# Side-chain substitutions in a nanobody against a cupin protein

The target was a Cupin type-2 domain-containing protein: MLAAKSEVQVDNEEVRVTEWRLAPGSATGHHTHGMDYVIVPVVAGEMTIVAPNGERSKAQLAAGKSYFRKAGVQHDVLNETSTEIVFLEIELKP

The starting nanobody, numbered sequentially rather than by an antibody scheme, was: EVQLQASGGGLVQAGGSLRLSCAASGRTYSIDAVAWFRQAPGKEREFVTAINLIGNKKSYTDSVKGRFTISRDNAKNTVYLEMNSLKPEDTAVYYCATLEGPPITNLRGENWFDYWGQGTQVTVSS

Predicted complex (target, then binder):
Amino acid sequence: MLAAKSEVQVDNEEVRVTEWRLAPGSATGHHTHGMDYVIVPVVAGEMTIVAPNGERSKAQLAAGKSYFRKAGVQHDVLNETSTEIVFLEIELKP
Amino acid sequence: EVQLQASGGGLVQAGGSLRLSCAASGRTYSIDAVAWFRQAPGKEREFVTAINLIGNKKSYTDSVKGRFTISRDNAKNTVYLEMNSLKPEDTAVYYCATLEGPPITNLRGENWFDYWGQGTQVTVSS
């Protein structure tokens, strides 16, 4: 399993912005989000989301089409497609 | 938060019709999808139908296709479930649930939904 690549772009007292690049076949690794966050897709694609119990679902990201999630989400995010997916993760600090 | 009010249940004879409503309030602008689940006594909760509000894409479990229709009224932040040709096996408590995101294409798993309404009872007599 290839690891997705990340790069922190902003980290101040209010927000942390991380760019994620999911090459084909890569995964973020299972993780729990400690902060509320916004996802901003940059390069569109279909990501596979895996819950802690192993349940899989798919989400279609569209460039510029942002969404919000509450802290506490647990999942692994995989790119099972043949093209790279890129998104920004904007974490909102308390 | 998002708060959901499910309503419109009742007792009907087999072959009858009901319309359920799921009214959302609070932070409703972030809702990407709404689904209906149902739970009969002694059974696990099961998926019935969902609508993706961004693409207006609808999905249904096989046992309700052709009989149930999900729809929305954006002005009222309300999703409806029109139930026609009701059968005794449709008897259950019906729950609506919402997802804020990501834009999941398989909306059948209950674990993906963030907010749940109180159920409304539907009873179909033979």

Every structure and binding outcome here came from prediction, with nothing measured.

1. Gly101Asp and Thr105Tyr, both in the binder's CDR3 loop, were predicted to impair binding. Neither the start nor this variant had a reliable placement on the target, so contacts could not explain the result. The starting sequence remained the working design.

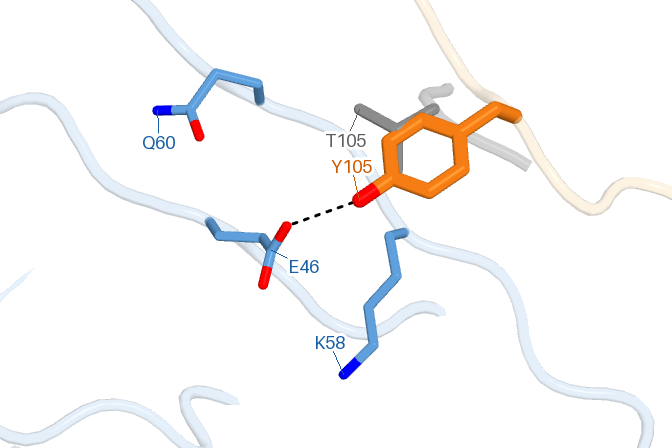
Thr105Tyr, with the old side chain in gray, the new one in orange, and target Glu46, Lys58 and Gln60 in blue. Throughout, dashed lines are the polar contacts of just the one model drawn; some don't hold up in repeat predictions, and the text doesn't count them.

2. Arg27Met in CDR1 and Gly101Ile in CDR3 gave a poorer predicted binder and were dropped. The binding geometry was still uncertain. Both trials had enlarged Gly101, which hinted at a need for its small size or flexibility, but neither changed it alone.

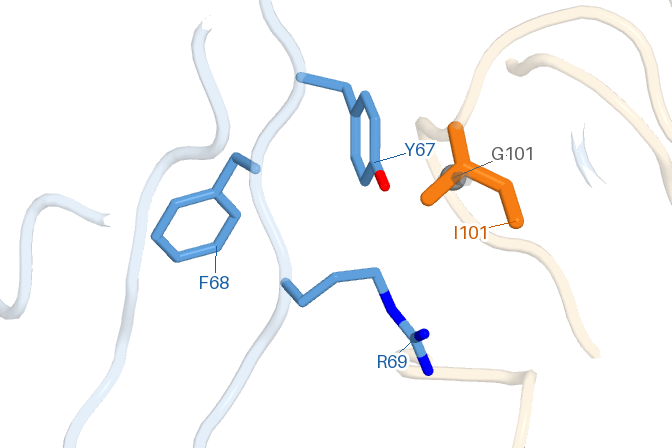
Gly101Ile beside target Tyr67, Phe68 and Arg69.

3. Thr105Asp and Trp112Phe, both in CDR3, were predicted to improve binding and entered the working design. A well-defined complex emerged. Binder Asp105 hydrogen-bonded to target Ser57 and the Lys58 backbone, and also paired with Lys58 main chain to main chain. Binder Phe112 lay against target Ile49, Glu55, Arg56 and Ser57. A short hydrogen-bond acceptor and a smaller ring plausibly suited these strands, though their contributions could not be separated.

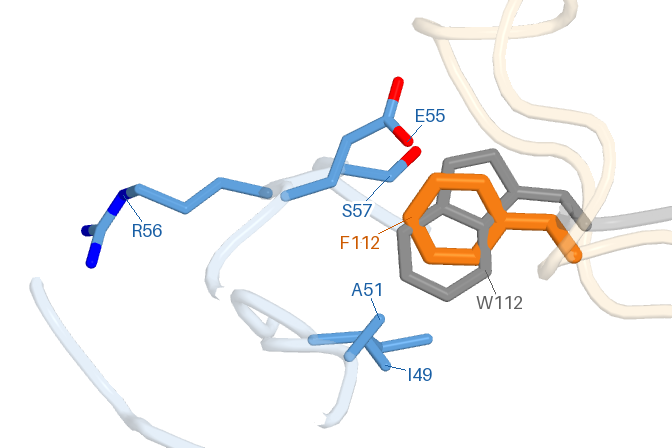
Trp112Phe among target Ile49, Ala51, Glu55, Arg56 and Ser57.

4. With Arg27Pro and Asp32Pro in CDR1 and Pro102Glu in CDR3, predicted affinity was far lower, and the variant, no longer reliably placed, was discarded. Binder Pro102 had rested on target Ala59, Leu61 and Tyr67, a largely nonpolar patch likely to disfavor a charge. The CDR1 residues had made little contact, but prolines there could have distorted their loop.

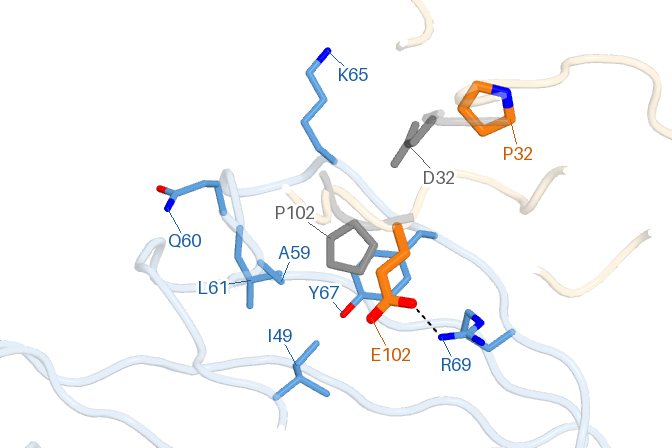
Pro102Glu and Asp32Pro, with target residues including Ala59, Leu61 and Tyr67.

5. The CDR3 combination Glu100Asp, Pro102Ser and Asp105Pro underperformed in silico and was set aside, its position on the target unresolved. Proline has neither a backbone NH nor a carboxylate, so it could not have reproduced all the hydrogen bonds from binder Asp105 to target Ser57 and Lys58. Serine at 102 also offered less nonpolar surface.

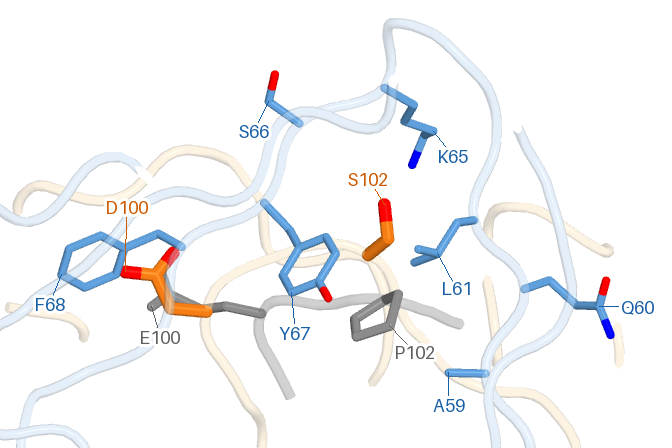
Pro102Ser and Glu100Asp laid onto the earlier design's pose, near target Ala59, Leu61, Tyr67 and Phe68.

6. Gly55Asp in CDR2 and Ile104Leu in CDR3 produced a far better predicted binder, which became the working design. Binder position 55 made no lasting contact before or after, whereas Leu104 reached target Ser57 as well as Ala59. Elsewhere, binder Leu99 met target Arg69, Phe112 formed a backbone hydrogen bond to that arginine, and binder Asp114 met target Lys70. Binder Pro102 and Pro103 lost their respective links to target Leu61 and Gln60. Moving the side-chain branch at 104 away from the backbone may have let the loop resettle.

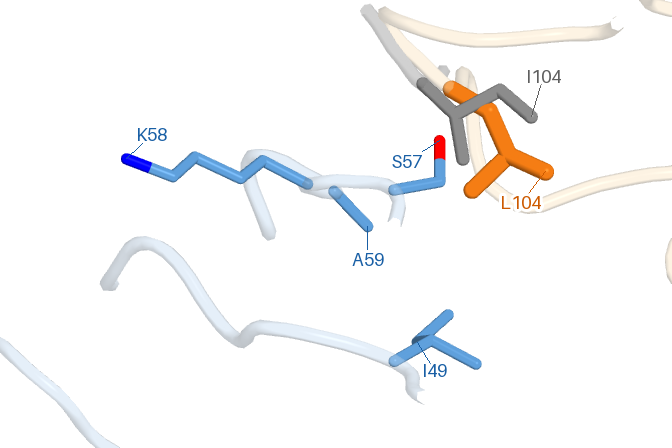
Ile104Leu with target Ile49, Ser57, Lys58 and Ala59.

7. Pro102Gly and Asn106Arg in CDR3 were predicted to impair binding severely and were rejected, with no dependable complex remaining. Binder Asn106 had hydrogen-bonded to target Glu55, Ser57 and the Arg56 backbone. Arginine might seem a natural partner for that glutamate, but was probably too long for this arrangement. Glycine at 102 also removed a rigid ring that had contacted the target.

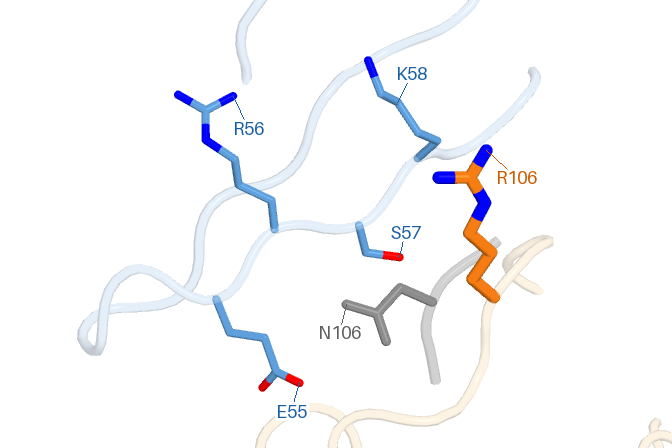
Asn106Arg alongside target Glu55, Arg56, Ser57 and Lys58.

8. Pro103Ile and Leu104Ile gave much lower predicted affinity and were not kept. The second substitution reversed part of trial 6, while the first replaced a proline that only grazed target Lys58 to Gln60. Adjacent β-branched residues may have reshaped CDR3, but the placement was too uncertain to show this.

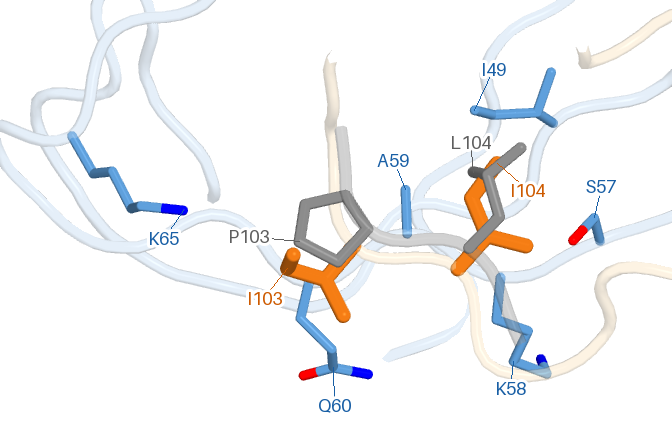
Leu104Ile and Pro103Ile near target Ser57, Lys58, Ala59 and Gln60.

9. Asp32Leu in CDR1, with Gly109Ser and Asn111Asp in CDR3, left predicted affinity about the same, so the working design stood. Binder position 32 still made no lasting contact. Ser109 leaned on target Glu55, Asp111 added contact with target Ala51, and Pro103 regained its backbone bond to target Gln60. The backbone bond to target Arg69 passed from binder residue 112 to 111, while Leu99 lost touch with that arginine. Gains and losses apparently balanced.

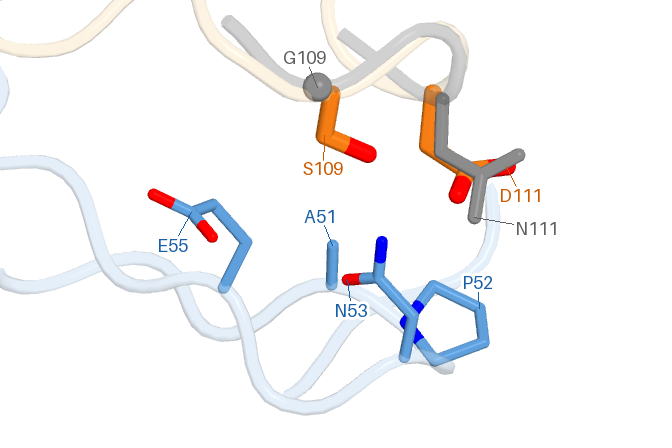
Asn111Asp and Gly109Ser with target Ala51, Pro52, Asn53 and Glu55.

10. Leu99Asn and Tyr115Asn, at opposite ends of CDR3, performed on a par with the working design in silico and were not adopted. Binder position 99 lost its contact with target Arg69, while Asn115 replaced aromatic packing on target Lys70 with a hydrogen bond. The backbone bonds rearranged as in trial 9, perhaps compensating for the smaller side chains.

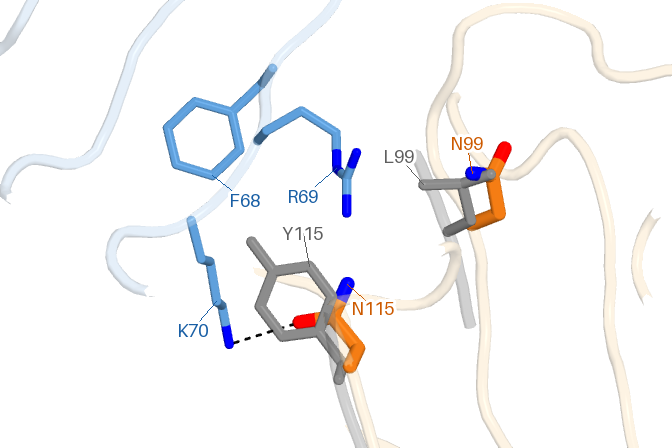
Tyr115Asn and Leu99Asn beside target Phe68, Arg69 and Lys70.

11. Leu99Tyr, Pro102Tyr and Phe112Asp made a far poorer predicted binder, which lacked a trustworthy placement and was discarded. The tyrosines may have been too bulky for their sites. Aspartate at 112 removed a ring that had covered target Ala51 and Glu55 to Ser57, and would have brought a negative charge near that glutamate.

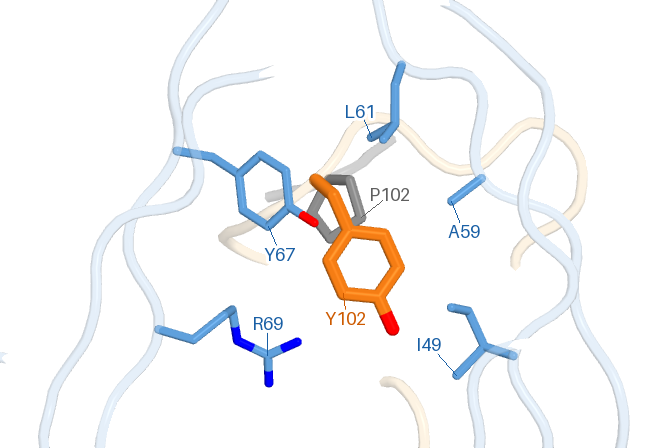
Pro102Tyr among target Ile49, Ala59, Leu61, Tyr67 and Arg69.

12. Arg27Met, Leu99Ile and Asn111Asp together outperformed the working design in silico and were carried forward. Binder position 27 gave up its contact with target Phe68, while Ile99 and Asp111 kept their predecessors' contacts with target Arg69 and Pro52. The additions lay elsewhere: binder Pro103 and Asp114 hydrogen-bonded to the backbones of target Gln60 and Lys70, respectively. This suggested an indirect adjustment of CDR3, attributable to no single substitution.

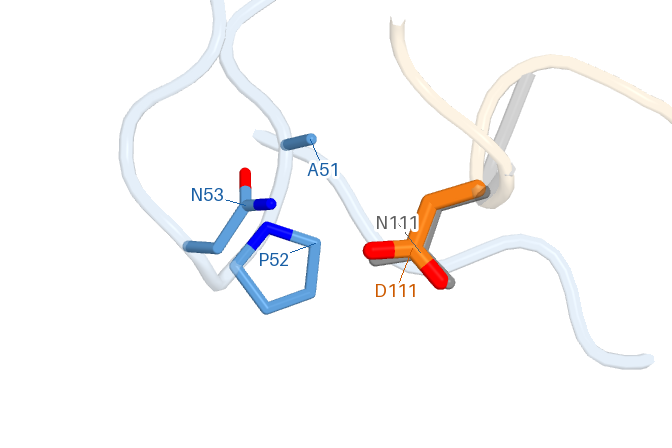
Asn111Asp next to target Ala51, Pro52 and Asn53.

13. After Asn106Trp and Asp114Ala in CDR3, predicted affinity was far lower, and the pair was rejected. The complex became ill-defined. Alanine could not keep the salt bridge from binder Asp114 to target Arg69, and a bulky indole was unlikely to reproduce the hydrogen bonds of Asn106 along target Glu55 to Ser57.

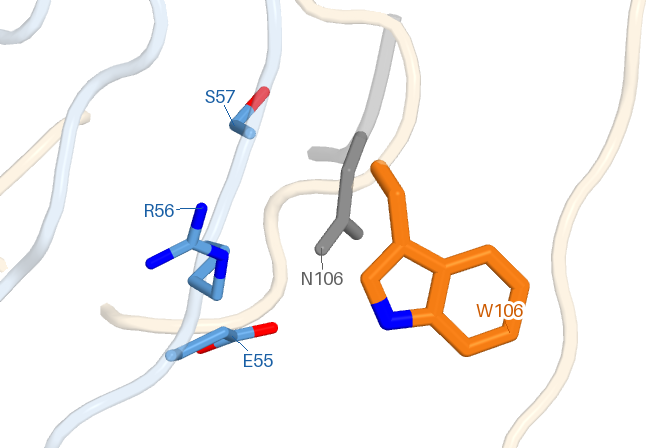
Asn106Trp with target Glu55, Arg56 and Ser57.

14. Gly109Arg and Asp114Ser were predicted to impair binding greatly and were dropped. Binder Arg109 reached target Ala51 and the Gln74 backbone, but Ser114 lay against target Phe68, without the former salt bridge to Arg69 or hydrogen bond to Lys70. Binder Leu104 and Asp105 also lost their contacts with target Ser57. The new contacts apparently could not offset these losses, and, as in trial 13, removing the carboxylate at 114 was a plausible cause.

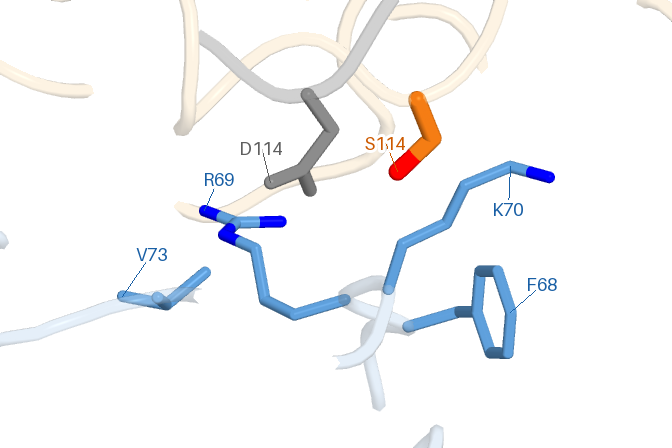
Asp114Ser near target Phe68, Arg69, Lys70 and Val73.

15. Gly101Asn and Pro102His underperformed by a wide margin in silico, leaving the working design unchanged. Binder Asn101 only brushed the target, much as glycine had. His102 kept contact with target Tyr67 but exchanged Ala59 for Arg69. These modest changes did not explain so large a drop, which may have reflected the loop's reliance on glycine and proline for its shape.

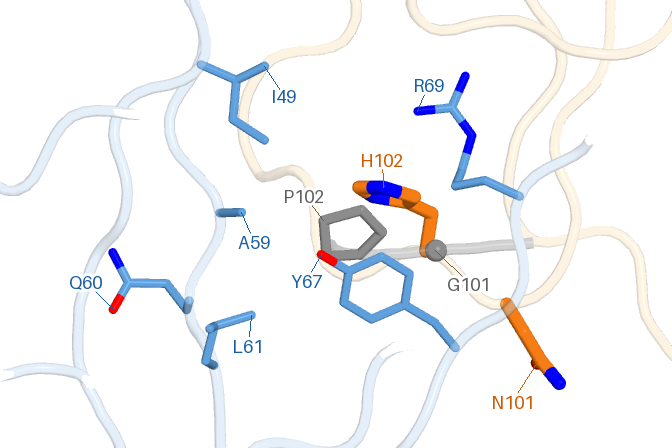
Pro102His and Gly101Asn, with target residues including Ala59, Tyr67 and Arg69.

16. Glu100Arg, Phe112Asn and Tyr115Leu yielded a much poorer predicted binder and were not retained. The nanobody sat differently on the target. Its Arg100 made a backbone hydrogen bond to target Arg69, but positions 112 and 115 no longer made persistent contact. Since replacing Tyr115 had been tolerated in trial 10, the loss of Phe112 or the charge reversal seemed the likelier cause.

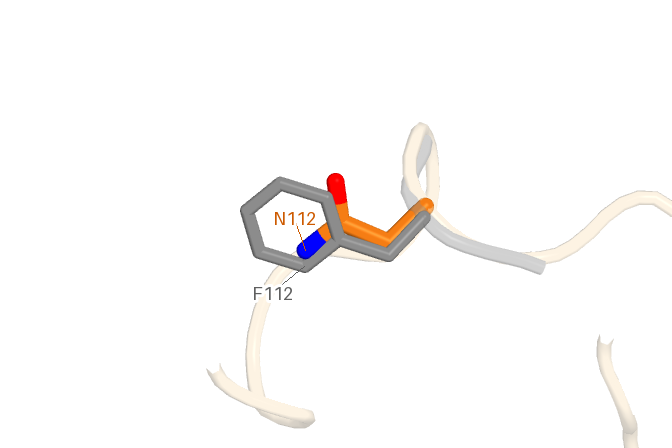
Phe112Asn, with the old binder laid onto the new pose and no target residue near enough to draw.

17. Asp111Gly and Phe112Tyr lowered predicted affinity sharply and were rejected. Binder Gly111 lost contact with target Pro52. Tyr112 kept target Ser57 and the backbone bond to Arg69, but lost Ala51, Glu55 and Arg56. Binder Pro103 and Leu104 also shed contacts. The added hydroxyl may have displaced the ring, or glycine may have loosened the loop.

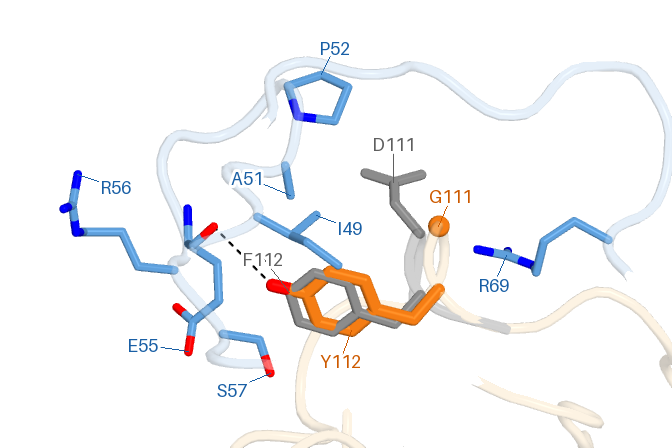
Phe112Tyr and Asp111Gly, with target residues including Ala51, Pro52, Glu55, Ser57 and Arg69.

The best design overall came from trial 12 and was a far better predicted binder than the start, with a confidently modelled interface. It carried Arg27Met, Gly55Asp, Leu99Ile, Ile104Leu, Thr105Asp, Asn111Asp and Trp112Phe.

Its sequence was: EVQLQASGGGLVQAGGSLRLSCAASGMTYSIDAVAWFRQAPGKEREFVTAINLIDNKKSYTDSVKGRFTISRDNAKNTVYLEMNSLKPEDTAVYYCATIEGPPLDNLRGEDFFDYWGQGTQVTVSS

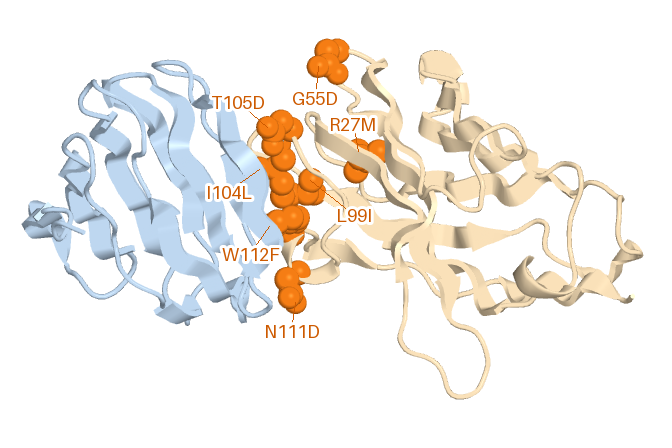
The final complex, with the target in pale blue, the binder in pale orange and side chains that differ from the start as orange spheres.

The predictions favored an interface carried almost entirely by CDR3. Along the target strand from Glu55 to Gln60, they favored short polar side chains at binder positions 105 (Asp) and 106 (Asn), leucine at 104, and a backbone hydrogen bond from Pro103. Nonpolar packing came from binder Pro102 on target Ala59 and Tyr67, and from binder Phe112 across target Ala51 and Glu55 to Ser57. The target's basic Arg69 and Lys70 formed salt bridges with binder Asp114 and framework Glu1, respectively, supported by packing from Ile99 and Tyr115.

Binder positions 99, 109, 111 and 115 tolerated some changes. The predictions disfavored variants that enlarged Gly101, replaced Pro102 or Pro103, put proline at 105 or bulk at 106, removed the acid at 114, or made Phe112 more polar, even as tyrosine. Because every trial combined substitutions, each of these single-position preferences remained an inference.